# Side-chain substitutions in a minibinder against a DJ-1/PfpI domain

The target is a DJ-1/PfpI domain-containing protein from Candidatus Nanopusillus sp.

Target sequence: MILLFCGQIKFMNLILIPRRGFFDEDLLNLAEIINQRFFIATKNREIAIGKYGTRVIPDFSIYEILKSTINAFDNLFIIADEGWKDLYDTDTKTLIARFSVYPRKIFAISLAPILLAKSGFLSGKIATYNNKDFPEYEKLFMKYGVRLVDFPVFKHENIITCKGRETLPLIKKYL

Starting binder sequence: MPRRSAYRARVRVDGGPIATFLINDAIVRSLDDAALLRLLAADDRRAPVRVEEARQLPDGAYLRGRDDRGERLEVWLRRIR

Structure prediction before any mutation:
Amino acid sequence: MILLFCGQIKFMNLILIPRRGFFDEDLLNLAEIINQRFFIATKNREIAIGKYGTRVIPDFSIYEILKSTINAFDNLFIIADEGWKDLYDTDTKTLIARFSVYPRKIFAISLAPILLAKSGFLSGKIATYNNKDFPEYEKLFMKYGVRLVDFPVFKHENIITCKGRETLPLIKKYL
Amino acid sequence: MPRRSAYRARVRVDGGPIATFLINDAIVRSLDDAALLRLLAADDRRAPVRVEEARQLPDGAYLRGRDDRGERLEVWLRRIR
Repeated sequence: MILLFCGQIKFMNLILIPRRGFFDEDLLNLAEIINQRFFIATKNREIAIGKYGTRVIPDFSIYEILKSTINAFDNLFIIADEGWKDLYDTDTKTLIARFSVYPRKIFAISLAPILLAKSGFLSGKIATYNNKDFPEYEKLFMKYGVRLVDFPVFKHENIITCKGRETLPLIKKYL
Repeated sequence: MPRRSAYRARVRVDGGPIATFLINDAIVRSLDDAALLRLLAADDRRAPVRVEEARQLPDGAYLRGRDDRGERLEVWLRRIR
């Protein structure tokens, strides 16, 4: 285990993606942006396939993380387009809740903010999302009590939402 | 000092279309060359794979082998920077 090297810095990153329905370059660009150790999870440890065919070999399932067999993580990144629906369940909500407590942070990219909203983590809060590609979601965010802004990235307490695509590098200031 | 977390792998079978993979360094380090070729390039993960070439590159590796049907399996690993 490399924890002893990371233990000097204590900076571990977890990226959650659905099996399908995420933008490949959001993930690949995030991997370049995170200058520290990261691990990738899918719900059931499936090989994930992006919208443009990139296959992703995950490190963990959500269940494995929740059973404490995994080292502590400081940040959760969720990347999803249409695939956010496949992540919506009790285990995912439990995982998100573990990162909703300071000093941990949650980054939700592209359409992943709607997963947070539906799960109850953005009610009454300010957020952004990929409204360029998914304008039809605006009313659903309002239904869940989210106050949308049109900034590329927005931090509300420990939750950072981001439109993704070319704006993804702007999350660096919160890393 | 940069830390390696993952590789972008390009995979080709018998000169066919290139598939792209993202795979964490921890998984790559846990596998020998034949197992890595089997994971990324072989359709049947239980099929025997014979390694023909394993070459270290400045930012990754190149692996070549064959499955039990004689298909040529190629993998280029490049570190994500």

All structures and binding effects described here are computed, and none has been measured.

## 1. S5→Q/I23→F

Once S5→Q/I23→F is in the sequence, predicted affinity is lower, and the starting design remains the incumbent. Binder loop residue S5 grazes target R37 and F38, while I23, in the second strand, rests against target I57. Both replacements are larger and may crowd these sites, but the variant's placement is too uncertain to tell.

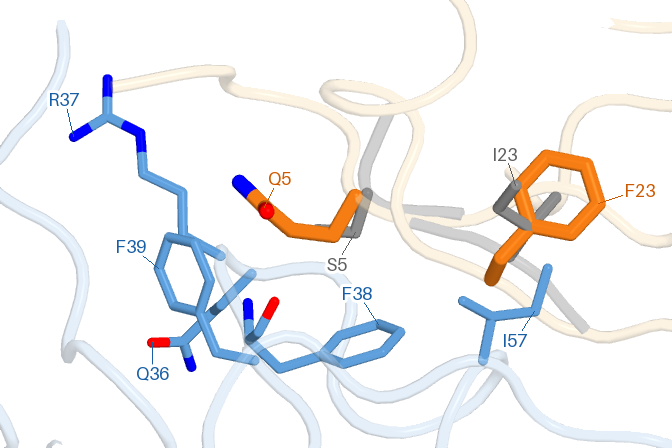
S5→Q/I23→F near target R37, F38 and I57, with old side chains gray, new ones orange and target residues blue. These views use one predicted model apiece and draw its polar contacts as dashes; the discussion ignores those that don't recur across predictions.

## 2. T20→V/F21→T

Evaluated against the incumbent, T20→V/F21→T is predicted to bind more strongly, and both substitutions are carried forward. In the binder's second strand, V20 keeps the backbone hydrogen bond to target R55 and adds contact with target T54. T21 lies against target R55 and I57 as phenylalanine did, but also hydrogen-bonds to R55. Binder L40 gains a backbone hydrogen bond with R55, while binder I27 loses target I57. Better polar pairing around the arginine may explain the gain, though neither substitution is isolated.

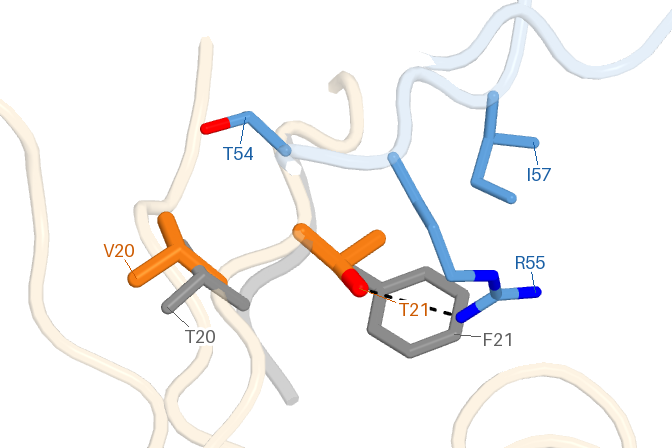
T20→V/F21→T beside target T54, R55 and I57.

## 3. R8→N/L39→F

Should R8→N/L39→F be adopted, the target is expected to be held far more weakly. In the incumbent, R8 of the first strand reaches target L28, and L39 of the second helix meets target I57. Asparagine may be too short and phenylalanine too bulky, although no reliable complex emerges to confirm either.

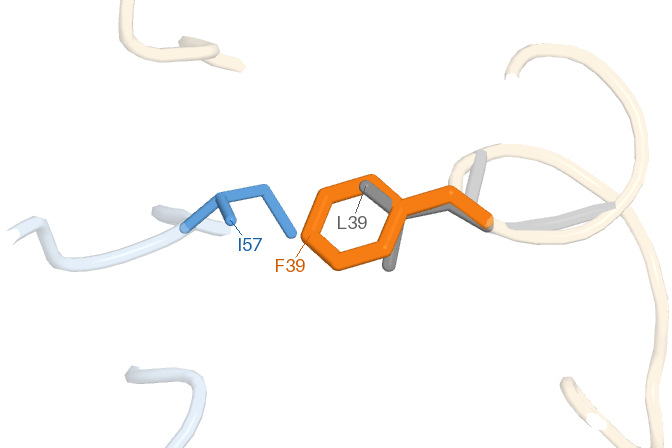
L39→F beside target I57, with the variant overlaid on the incumbent's pose.

## 4. R3→P/L22→F

With R3→P/L22→F, binding drops sharply in the model. Binder loop residue R3 only brushes target R37, and proline makes no lasting contact. Binder L22 sits among target L27, I40 and V56, its backbone hydrogen-bonded to target R55 and I57. Phenylalanine keeps those bonds, I40 and V56, but trades L27 for target L28, A31 and F38. The ring may fit poorly despite its wider reach, or proline may disturb the loop.

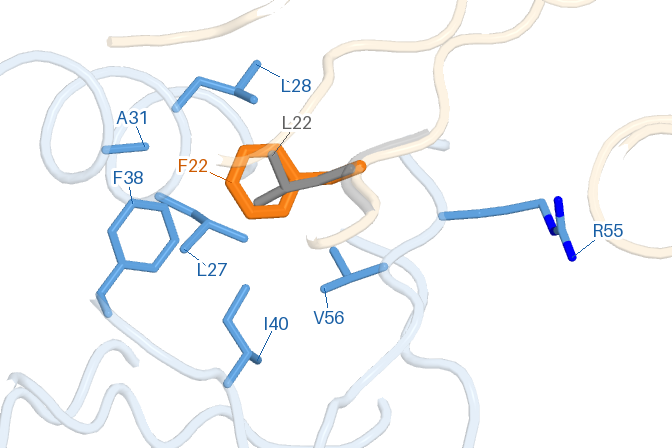
L22→F among target L27, L28, A31, F38, I40 and V56.

## 5. S5→T/L40→E

The computed verdict on S5→T/L40→E is strongly detrimental. In the incumbent, S5 hydrogen-bonds to the backbone of target F38, and L40, in the second helix, forms a backbone hydrogen bond with target R55. The variant cannot be placed reliably. Glutamate might seem a natural partner for arginine, but losing a hydrophobic side chain could unsettle the helix, and threonine's extra methyl could hinder the loop.

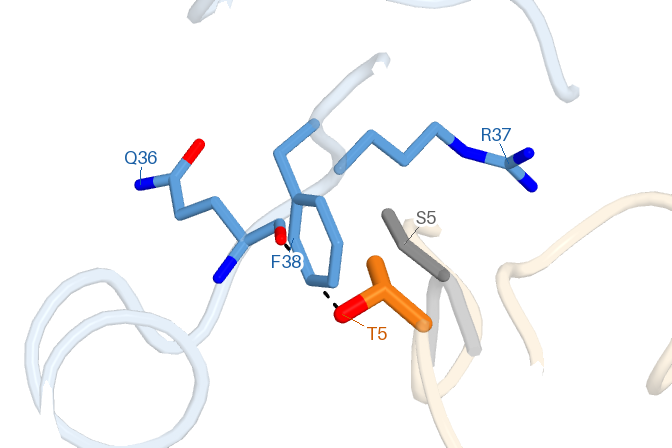
S5→T beside target Q36, R37 and F38.

## 6. V20→Y/L22→A

Once V20→Y/L22→A is introduced, affinity is predicted to be much lower, with no dependable binding geometry. Alanine is probably too short to reach target L27, I40 and V56 as binder L22 does. Tyrosine also puts a large ring where binder V20 meets target T54, so either change could disrupt the strand pairing.

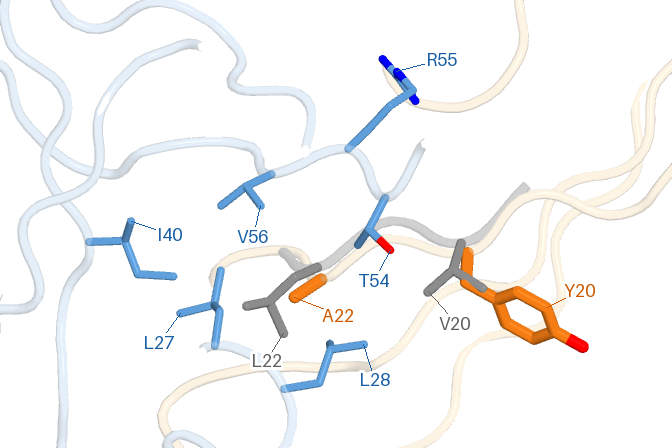
V20→Y/L22→A near target L27, I40, T54 and V56, overlaid on the incumbent's pose.

## 7. L22→W/I23→W

On evaluation, L22→W/I23→W is expected to bind far more weakly than the incumbent. Its position on the target is unresolved. Adjacent tryptophans replace the aliphatic residues facing the target's hydrophobic patch and I57, plausibly adding more bulk than the paired backbones can accommodate.

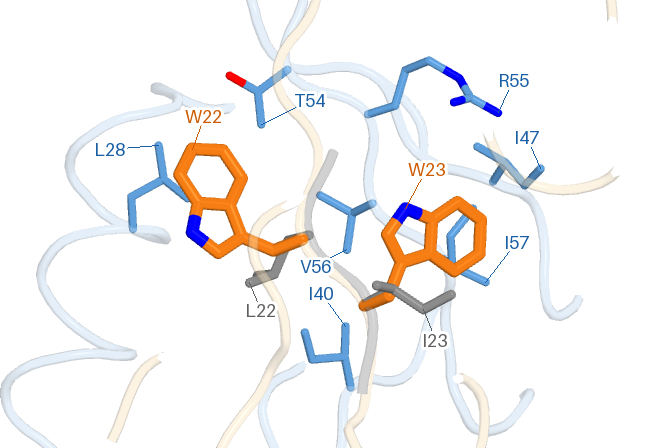
L22→W/I23→W near target I40, I47, V56 and I57, overlaid on the incumbent's pose.

## 8. S5→A/I80→H

Should S5→A/I80→H be adopted, the modelled hold on the target is much weaker. Lacking a hydroxyl, binder A5 loses the hydrogen bond to target F38 and only skims R37 and F38. Near the binder's C-terminus, H80 keeps isoleucine's contacts with target A31 and E32, and also touches target L28 and hydrogen-bonds to its backbone. Binder L22, however, loses target V56. The losses apparently outweigh the new bond.

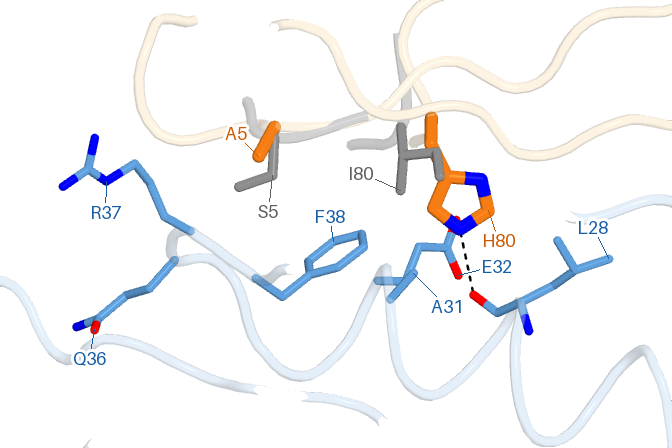
S5→A/I80→H near target L28, A31, E32, R37 and F38.

## 9. A6→G/I23→R

With A6→G/I23→R, binding falls steeply according to the model, which finds no convincing arrangement. Glycine removes the methyl that the binder's first strand sets against target F38 and may loosen that strand. Arginine brings charge to the position facing hydrophobic target I57, a likely mismatch.

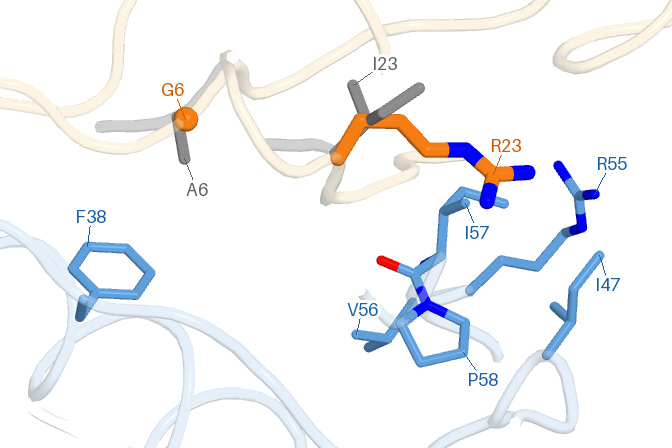
A6→G/I23→R near target F38 and I57, overlaid on the incumbent's pose.

## 10. R8→W/L40→N

R8→W/L40→N is judged highly detrimental to predicted binding. A rigid indole replaces the flexible binder arginine against target L28, while a polar residue again replaces binder L40, whose backbone bonds to target R55. The variant's contacts are uncertain, but the outcome is consistent with the second helix needing its leucine.

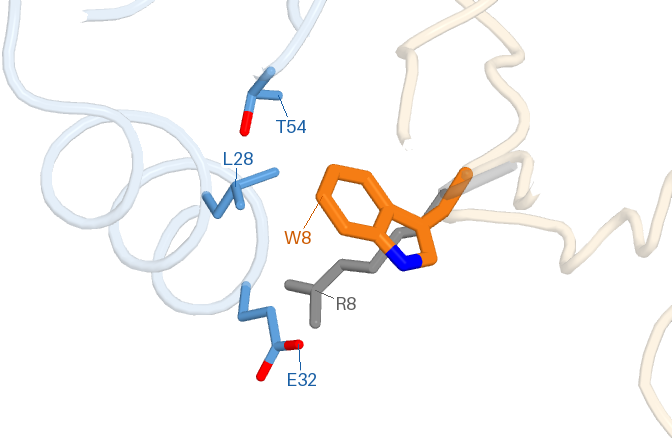
R8→W near target L28, E32 and T54, overlaid on the incumbent's pose.

## 11. V20→T/R45→P

Once V20→T/R45→P is in place, predicted affinity is essentially unchanged, and the incumbent stays. Threonine, similar in shape to valine, preserves both the contact with target T54 and the backbone bond to target R55. Proline removes a binder loop charge close to R55 and makes no persistent contact. Any relief of repulsion brings no evident net benefit.

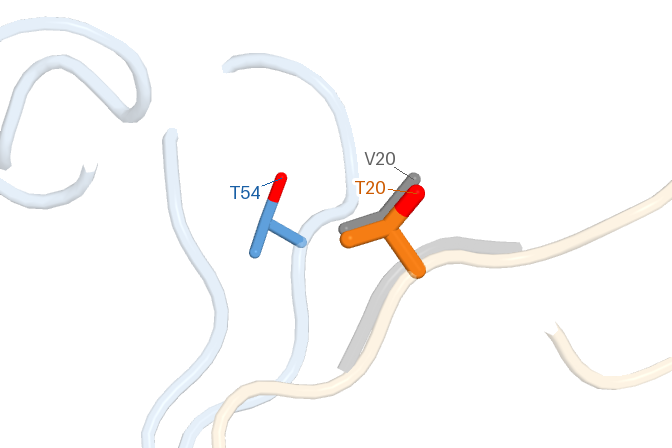
V20→T beside target T54.

## 12. A26→Q/L39→I

Evaluation of A26→Q/L39→I predicts weaker binding than the incumbent's. In the binder's first helix, A26 scarcely reaches target R37, whereas glutamine lies against target R37 and F39. Binder I39 retains leucine's contact with target I57, and binder R45 gains target I47. These contacts do not explain the decline, though β-branched isoleucine is generally less favorable in helices.

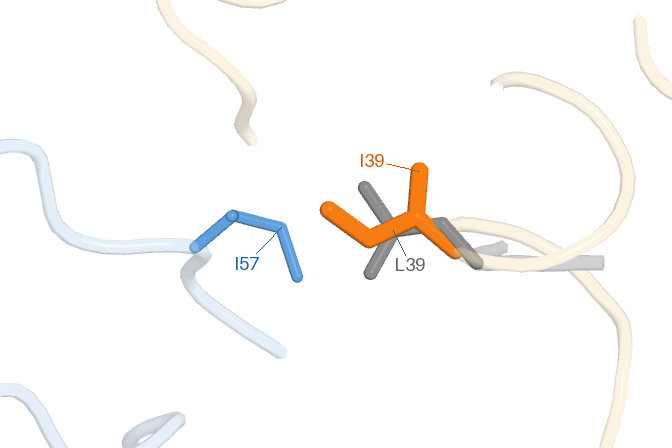
L39→I beside target I57.

## 13. V20→T/N24→T

Should V20→T/N24→T be adopted, the target is predicted to be held far more tightly, and this variant becomes the incumbent. Binder T20 keeps valine's contacts. Further along the strand, N24 hydrogen-bonds to target D59 and the backbone of target F38. Threonine gives up the latter bond but keeps its hold on D59 and nestles against target F38 and I40. Elsewhere, binder S5 hydrogen-bonds to the backbone of target Q36, binder A26 meets target F39, and binder I27 regains target I57.

Because V20→T made little difference alongside R45→P, N24→T is the likelier cause, although it is not tested alone. Its hydroxyl and methyl seem well matched to a site where an acid borders hydrophobic residues.

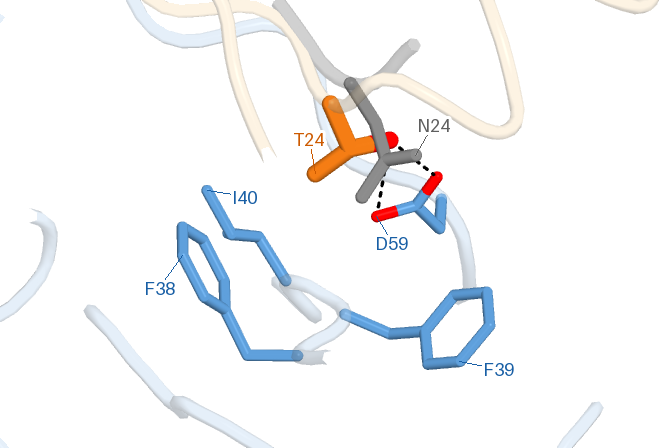
N24→T among target F38, F39, I40 and D59.

## 14. A6→H/R29→N

With A6→H/R29→N, modelled binding declines. Binder H6 keeps target F38 and adds target A31, while N29, in the first helix, removes a like charge near target R37 and makes no stable contact. Binder R8 gains a salt bridge to target E32, plus contact and a hydrogen bond with target L28. However, binder S5 loses target Q36 and F38, and binder I80 loses A31, suggesting that histidine displaces useful neighbors.

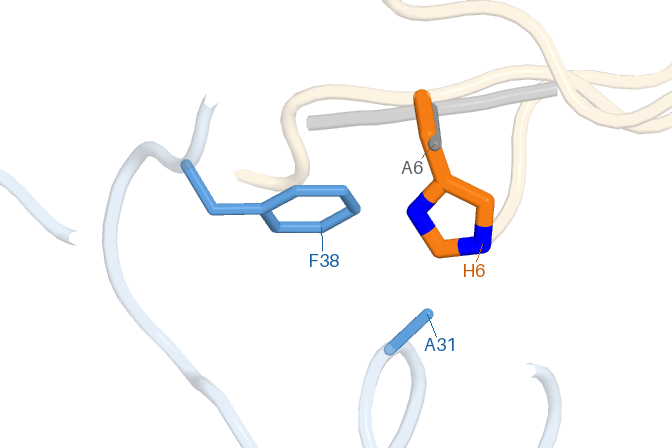
A6→H beside target A31 and F38.

## 15. S5→V/L40→K

The prediction for S5→V/L40→K is markedly detrimental, and no trustworthy complex forms. Valine lacks the hydroxyl with which binder S5 can bond to the backbone of target Q36. Lysine may be repelled by target R55, but since variants with acidic and neutral polar residues at binder position 40 also lose ground, removal of leucine is the simpler inference.

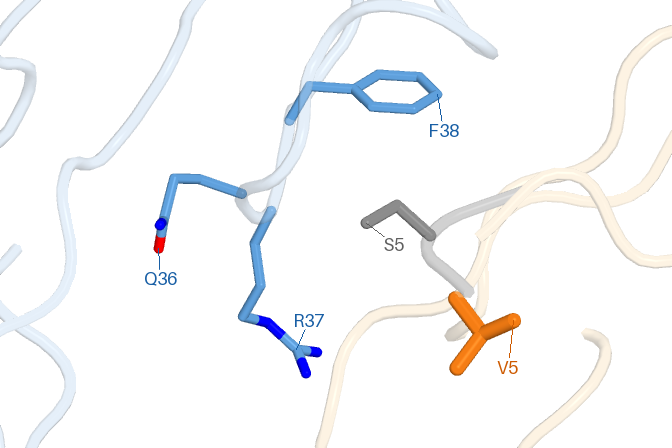
S5→V beside target Q36, R37 and F38.

## 16. L22→M/L39→Q

Once L22→M/L39→Q is in the sequence, expected affinity is lower, and neither substitution is kept. Binder M22 preserves the backbone bonds and contacts with target L27, I40 and V56, but exchanges target L28 for F38. Binder Q39 leans on target I57, which leucine only grazes in this incumbent. Flexible methionine may fill the patch less snugly than leucine, though polar glutamine beside I57 could also contribute.

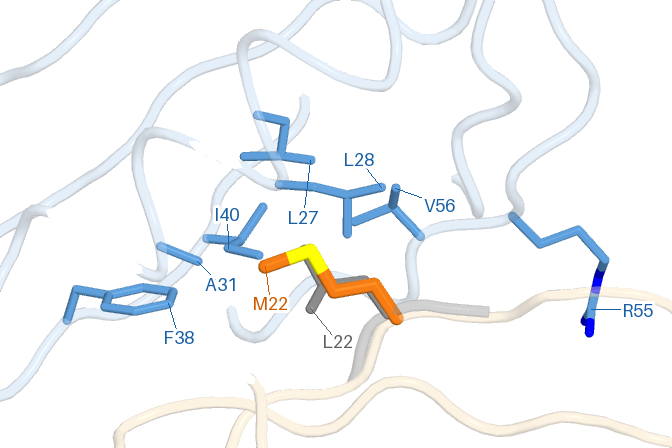
L22→M among target L27, L28, F38, I40 and V56.

## What the predictions favor

The best design is variant 13, with a confidently modelled interface and far stronger predicted binding than the start. Since position 20 returns to threonine, its net substitutions are F21→T/N24→T.

Final binder sequence: MPRRSAYRARVRVDGGPIATTLITDAIVRSLDDAALLRLLAADDRRAPVRVEEARQLPDGAYLRGRDDRGERLEVWLRRIR

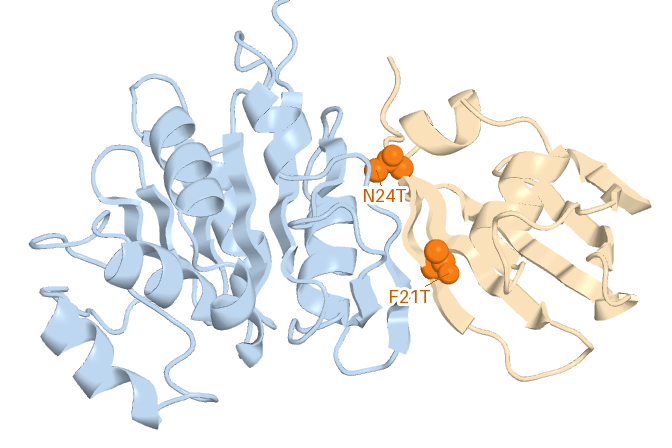
The final complex, with the target pale blue, the binder pale orange and side chains that differ from the start as orange spheres.

The predictions favor a binder strand, residues 20–24, whose backbone pairs with target R55 and I57. Its preferred side chains are modest in size: threonine or valine at 20 against target T54, threonine at 21 bonding to R55, leucine at 22 against target L27, L28, I40 and V56, and isoleucine at 23 against I57. Threonine at 24 serves both target D59 and hydrophobic F38 and I40.

Around this strand, the models favor small binder residues S5 and A6 by target F38, I27 by target I57, L40 by target R55, and I80 against target A31 and E32. They disfavor aromatic bulk at binder positions 20, 22 and 23, shortening L22, replacing S5, and polar or charged residues at 40. Each substitution is tested with a partner, so these preferences remain inferences. Added contacts that come at the expense of existing ones are also best treated with caution, as they repeatedly accompany weaker predicted binding.